The surface that this antibody Fv covered on its target, a bacterial ABM domain-containing protein, was made of two helical stretches rich in alanine and a short loop leading into the first of them. Leucine, methionine and proline added to its nonpolar character, while lysines and acidic residues supplied charge.

Target sequence: MSQFAIFVTIKLKPGNTDAFRALILENAEAAIRDEEVCQQFQVLNDESDPDTFFFYEVYTDAAGLDKHRETPHYQKYIAASDAMIADRNIQRCTLDAVNLKG

Starting antibody: VH: QVQLVQSGAEVKKPGASVKVSCKASGYTFTDSFIHWVRQAPGQGLEWMGYILPAVGETKYHQNFKDRVTMTRDTSISTAYMELSRLRSDDTAVYYCARQSLGRNSNRALDYWGQGTTVTVSS VL: DIVMSQSPSSLSASVGDRVTITCKSSQSLYYDKDEKNYLAWYQQKPGKSPKLLIYWASTLESGVPDRFSGSGSGTDFTLTISSLQPEDFATYYCQQVYDDYTFGQGTKLEIK

All structures and changes in binding described here came from computational prediction, and none was measured at the bench. Numbering runs sequentially along each chain; antibody residues are marked heavy or light, and the rest belong to the target.

In the starting model, heavy Phe33, Leu52 and Val55 together covered the target's helical residues Ala19, Ala22, Leu23 and Met84. The target loop from Lys13 to Gly15 was held by CDR-H3, heavy Tyr50 and tyrosines of the light chain. Each design was compared with its parent, the best design up to that point.

Light K33L brought a large predicted loss. The CDR-L1 lysine had rested against target Lys11, and with leucine there the antibody could not be placed reliably. Removing a positive charge beside another lysine might seem harmless, and the contacts did not explain the result.

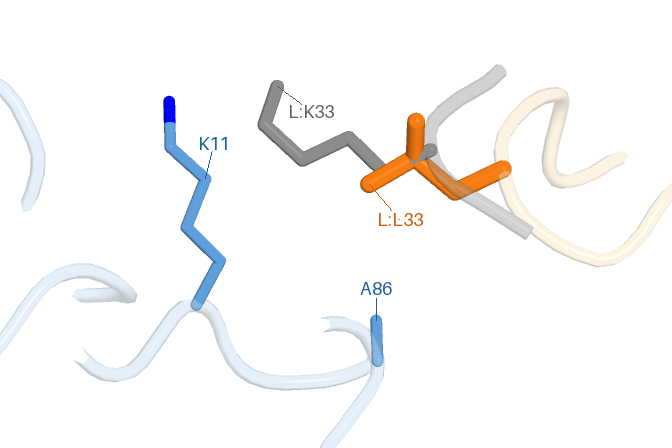
Light K33L is shown near target Lys11 and Ala86, with the old side chain in gray, the new one in orange and target residues in blue. In every panel, a dashed line is a polar contact in that particular model; the discussion ignores those that don't recur across predictions.

With heavy L52V+R103K, predicted affinity fell sharply. Heavy Leu52 in CDR-H2 had packed against Leu23, whereas heavy Arg103 in CDR-H3 only grazed Asp82 and Ala83. The shorter valine may have failed to reach Leu23, but no dependable complex emerged, and the effects of the two mutations could not be separated.

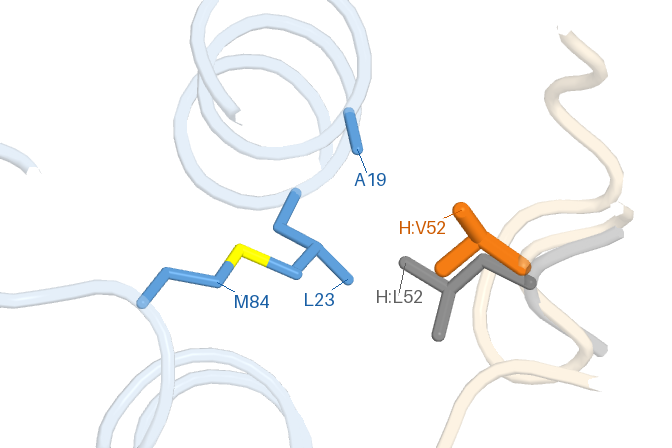
Heavy L52V is shown with target Ala19, Leu23 and Met84.

Heavy G102K+R103L was disfavored by the calculation. Both CDR-H3 residues had lain at the fringe of Asp82 and Ala83, so little direct contact was at stake, yet the binding mode became uncertain. Replacing glycine may have restricted the shapes open to the loop, although losing the arginine could also have mattered.

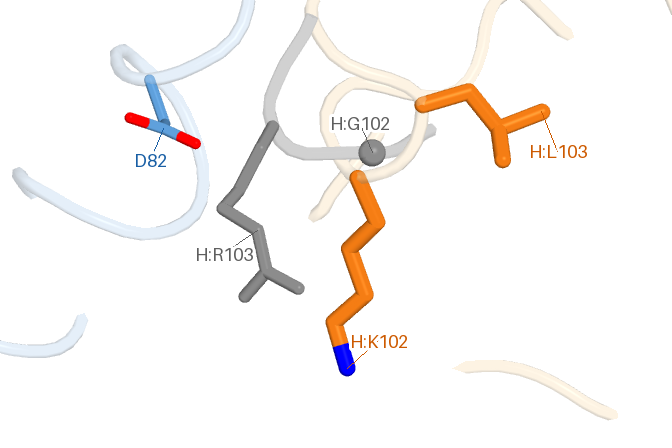
Heavy G102K+R103L is laid onto the parent's pose near target Asp82.

Heavy L52I+R107N was expected to be a much weaker binder. In the parent, heavy Leu52 met Leu23, and heavy Arg107 in CDR-H3 lay along Lys13 and Pro14, hydrogen bonding to the proline's backbone. Isoleucine branches closer to the main chain than leucine, and asparagine lacks arginine's reach. Either could have loosened the fit, but there was no reliable model to show which.

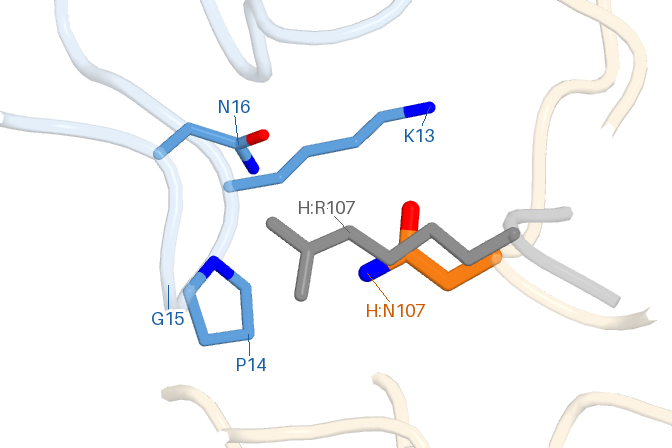
Heavy R107N appears beside target Lys13, Pro14, Gly15 and Asn16.

Predicted affinity decreased greatly with heavy E57R. The CDR-H2 glutamate had touched Asp18 and Ala19, placing its negative charge near that of the aspartate. Reversing the charge could in principle have created a salt bridge, but the calculation found no convincing arrangement. Charge complementarity alone was apparently insufficient, perhaps because the long arginine fitted this part of the helix poorly.

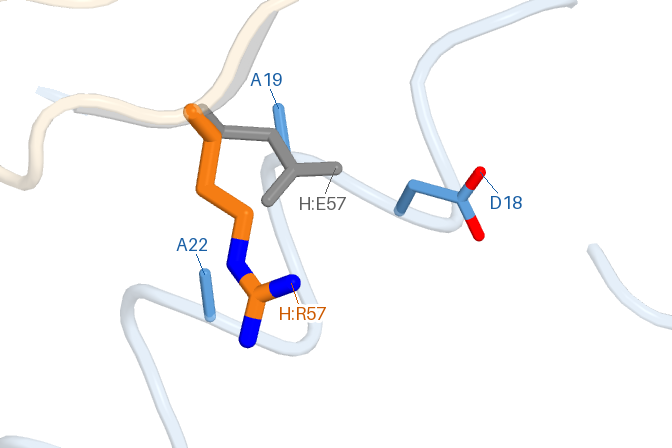
Heavy E57R is laid onto the parent's pose beside target Asp18, Ala19 and Ala22.

Heavy V55Y+R103Y gave a large predicted loss. Heavy Val55 in CDR-H2 had sat against Ala22 and Leu23, while heavy Arg103 hardly reached the target. A tyrosine ring may have been too bulky for the valine's place, though the accompanying mutation and the lack of a trustworthy complex left this unsettled.

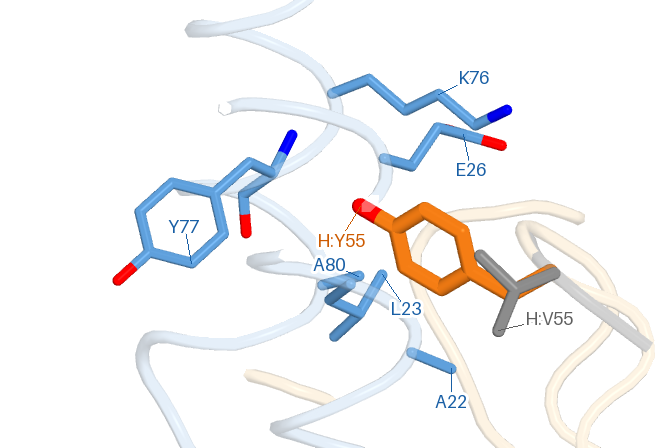
Heavy V55Y is laid onto the parent's pose among target Ala22, Leu23, Glu26, Lys76, Tyr77 and Ala80.

The calculation strongly disfavored light K33F. An aromatic ring replaced the flexible lysine that had met Lys11, and the antibody no longer had a well-defined position. Neither leucine nor phenylalanine was therefore tolerated here in the starting antibody, for reasons the contacts did not reveal.

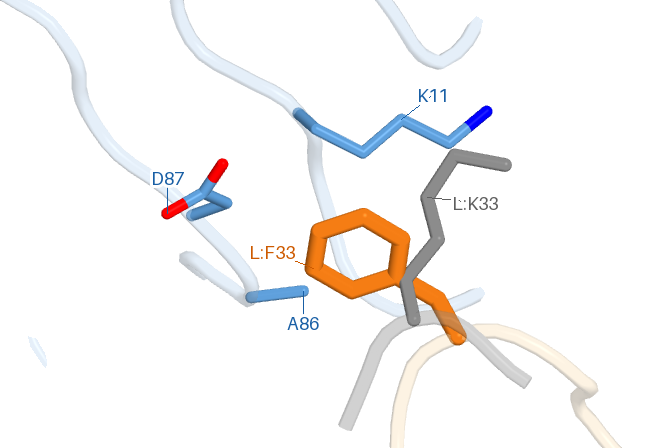
Light K33F is shown with target Lys11, Ala86 and Asp87.

For heavy Y50K + light Y31G, predicted affinity fell steeply. Heavy Tyr50 in CDR-H2 had formed a hydrogen bond to the backbone of Gly15. Light Tyr31 in CDR-L1 had bonded to the backbone of Leu12 while covering Leu12, Lys13 and Pro14. Removing both rings probably stripped away much of the support for the target loop, and no credible complex was obtained.

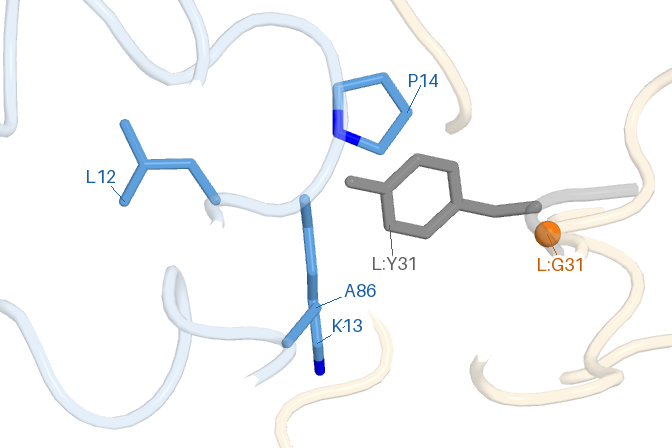
Light Y31G is laid onto the parent's pose near target Leu12, Lys13, Pro14 and Ala86.

Heavy V55H + light Y31I was expected to be a weaker binder. The histidine kept the valine's contact with Ala22, gave up Leu23, and both touched and hydrogen bonded to Glu26. The isoleucine made no lasting contact where the tyrosine had held Leu12 through Pro14, and the antibody sat differently on the target. The new polar bond seemed not to make up for the lost packing.

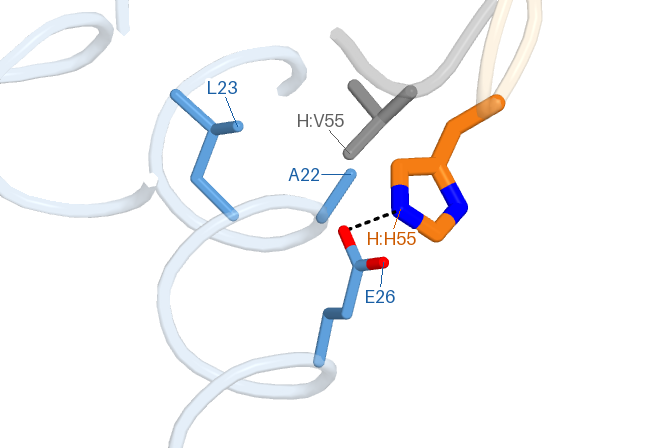
Heavy V55H appears with target Ala22, Leu23 and Glu26.

A large predicted loss followed heavy S105R. This CDR-H3 serine had lain against Ala83 and made a backbone hydrogen bond with Lys13. Arginine may have crowded the site or brought positive charge too near that lysine, but the modelled complex was too uncertain to tell.

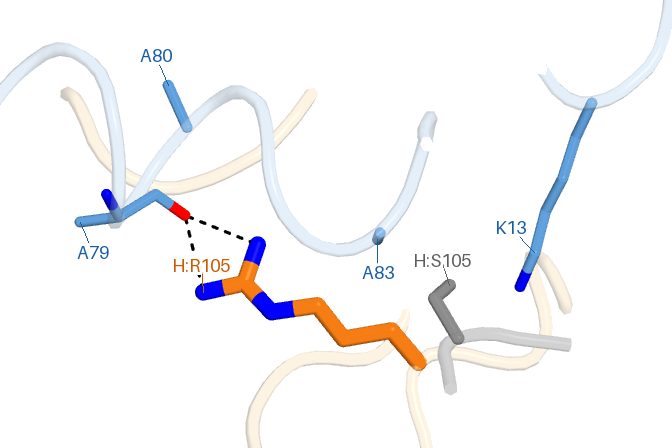
Heavy S105R is shown with target Lys13, Ala79, Ala80 and Ala83.

Heavy N104E left predicted affinity essentially unchanged. The CDR-H3 asparagine had only brushed Lys13, and the glutamate found no stable partner. Elsewhere, heavy Val55 gained contact with Glu26 and heavy Leu101 with Ala80, while heavy Glu57 left Ala19. The hydrogen bonds from heavy Ser105 to Lys13 and from light Tyr31 to Leu12 also disappeared. These shifts may have offset one another, and the starting antibody remained the parent.

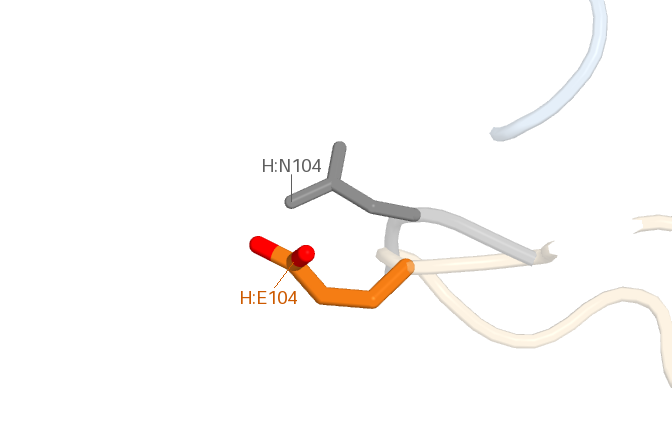
Heavy N104E is shown with the parent laid onto the new pose and no target residue near enough to draw.

With heavy R107F, predicted affinity rose. The phenylalanine gave up arginine's packing and hydrogen bond at Pro14, kept Lys13 and reached Asn16. Packing also spread over the helices, as heavy Leu52 met Ala19, heavy Val55 met Glu26 and heavy Leu101 met Ala80. Meanwhile heavy Glu57 lost Ala19, and heavy Ser105 lost its hold on Lys13 and Ala83. An uncharged ring can lie along a lysine's hydrocarbon stem without repelling its tip, and it offers more surface than the asparagine tried earlier, which may explain the preference. This design became the parent.

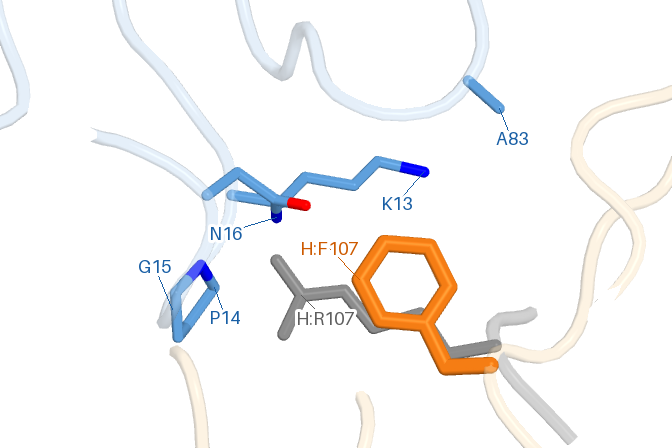
Heavy R107F is shown among target Lys13, Pro14, Gly15, Asn16 and Ala83.

Heavy E57F + light K33L produced a predicted gain. In the parent, heavy Glu57 touched Ala22 and remained close to the like charge of Asp18. Phenylalanine removed that charge and spread across Asp18, Ala19 and Ala22, suggesting that this helix face suited a flat, neutral side chain better than either glutamate or arginine. Light Leu33 settled against Lys11 and Ala86, which the lysine had only skimmed in this parent, while heavy Leu52 lost Ala19. Both mutations were carried forward, though neither could be credited alone. Since light K33L had been strongly disfavored in the starting antibody, its effect probably depended on the rest of the interface.

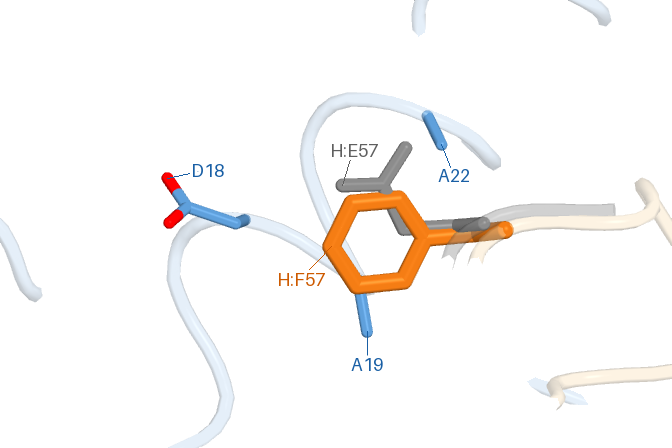
Heavy E57F appears beside target Asp18, Ala19 and Ala22.

Heavy G102T decreased predicted affinity. The glycine's glancing contact with Ala83 gave way to an equally faint one between threonine and Ala79, an exchange that explained little. Together with the earlier design carrying lysine here, the result suggested that CDR-H3 benefited from glycine's small size or backbone freedom. The glycine was retained.

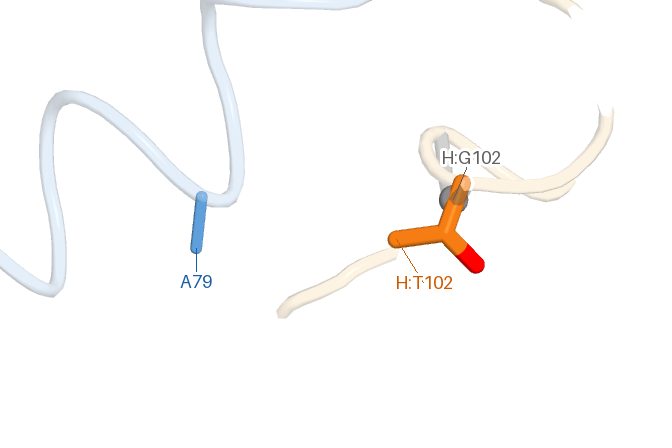
Heavy G102T is shown near target Ala79.

Heavy T30L+N104D was favored by the calculation. In CDR-H1, heavy Thr30 had scarcely reached Ala80, whereas leucine packed against Lys76, and neighboring heavy Asp31 gained contact with Ala79. Heavy position 104 had no persistent target contact as either asparagine or aspartate. Added nonpolar packing along the helix was a plausible cause, but an indirect effect of the aspartate could not be excluded. Both mutations were kept.

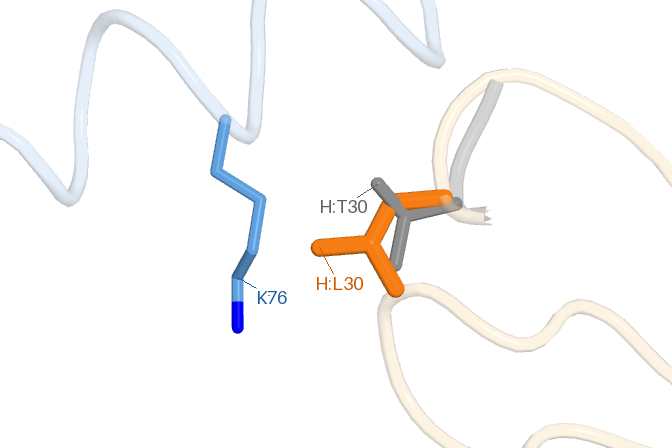
Heavy T30L is shown beside target Lys76.

With heavy V55A + light Y38V, predicted affinity fell sharply. Heavy Val55 had spanned Ala22, Leu23 and Glu26, and light Tyr38 in CDR-L1 had leaned on Pro14. The smaller side chains probably thinned the packing on helix and loop at once, and no reliable binding mode remained. Neither mutation was adopted.

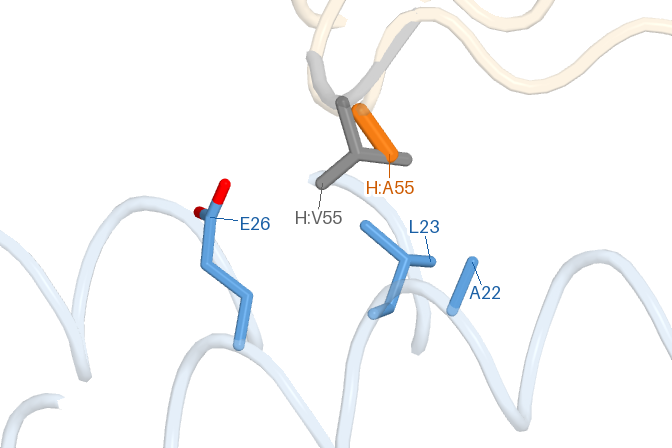
Heavy V55A is laid onto the parent's pose beside target Ala22, Leu23 and Glu26.

The best design overall carried heavy T30L+E57F+N104D+R107F and light K33L. Its interface was modelled with confidence, and it was expected to be a much stronger binder than the starting antibody.

Final antibody: VH: QVQLVQSGAEVKKPGASVKVSCKASGYTFLDSFIHWVRQAPGQGLEWMGYILPAVGFTKYHQNFKDRVTMTRDTSISTAYMELSRLRSDDTAVYYCARQSLGRDSNFALDYWGQGTTVTVSS VL: DIVMSQSPSSLSASVGDRVTITCKSSQSLYYDLDEKNYLAWYQQKPGKSPKLLIYWASTLESGVPDRFSGSGSGTDFTLTISSLQPEDFATYYCQQVYDDYTFGQGTKLEIK

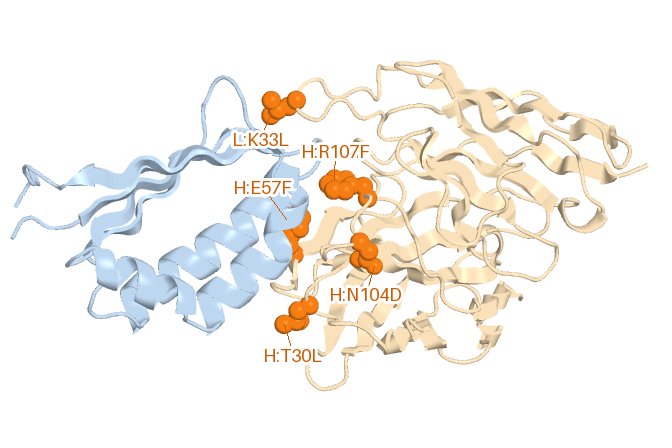
The whole final complex is shown with the target in pale blue, the antibody in pale orange and side chains that differ from the start as orange spheres.

On this target, the predictions favored broad, largely nonpolar coverage of the helices. Heavy Phe33, Leu52, Val55 and Phe57 covered the face running from Asp18 to Glu26, with a neutral ring at heavy position 57 and moderately sized aliphatic side chains at heavy 52 and 55. Heavy Leu30, Asp31 and Leu101 lay along the stretch from Lys76 to Met84, aided by a backbone hydrogen bond between heavy Ala54 and Lys76. Around the loop containing Lys13 and Pro14, the favored arrangement was aromatic: heavy Phe107, the only mutation to give a predicted gain in isolation, together with light Tyr31, Tyr38 and Tyr98.

The predictions argued against arginine at heavy 57 or 105 and against replacing heavy Gly102. Designs that altered heavy Leu52 or Val55, or removed the tyrosines facing the target loop, were also disfavored, although that evidence came entirely from paired mutations. Leucine at light 33 was accepted only alongside the phenylalanines at heavy 57 and 107, so added hydrophobic surface appeared to be favored only where the surrounding interface could support it.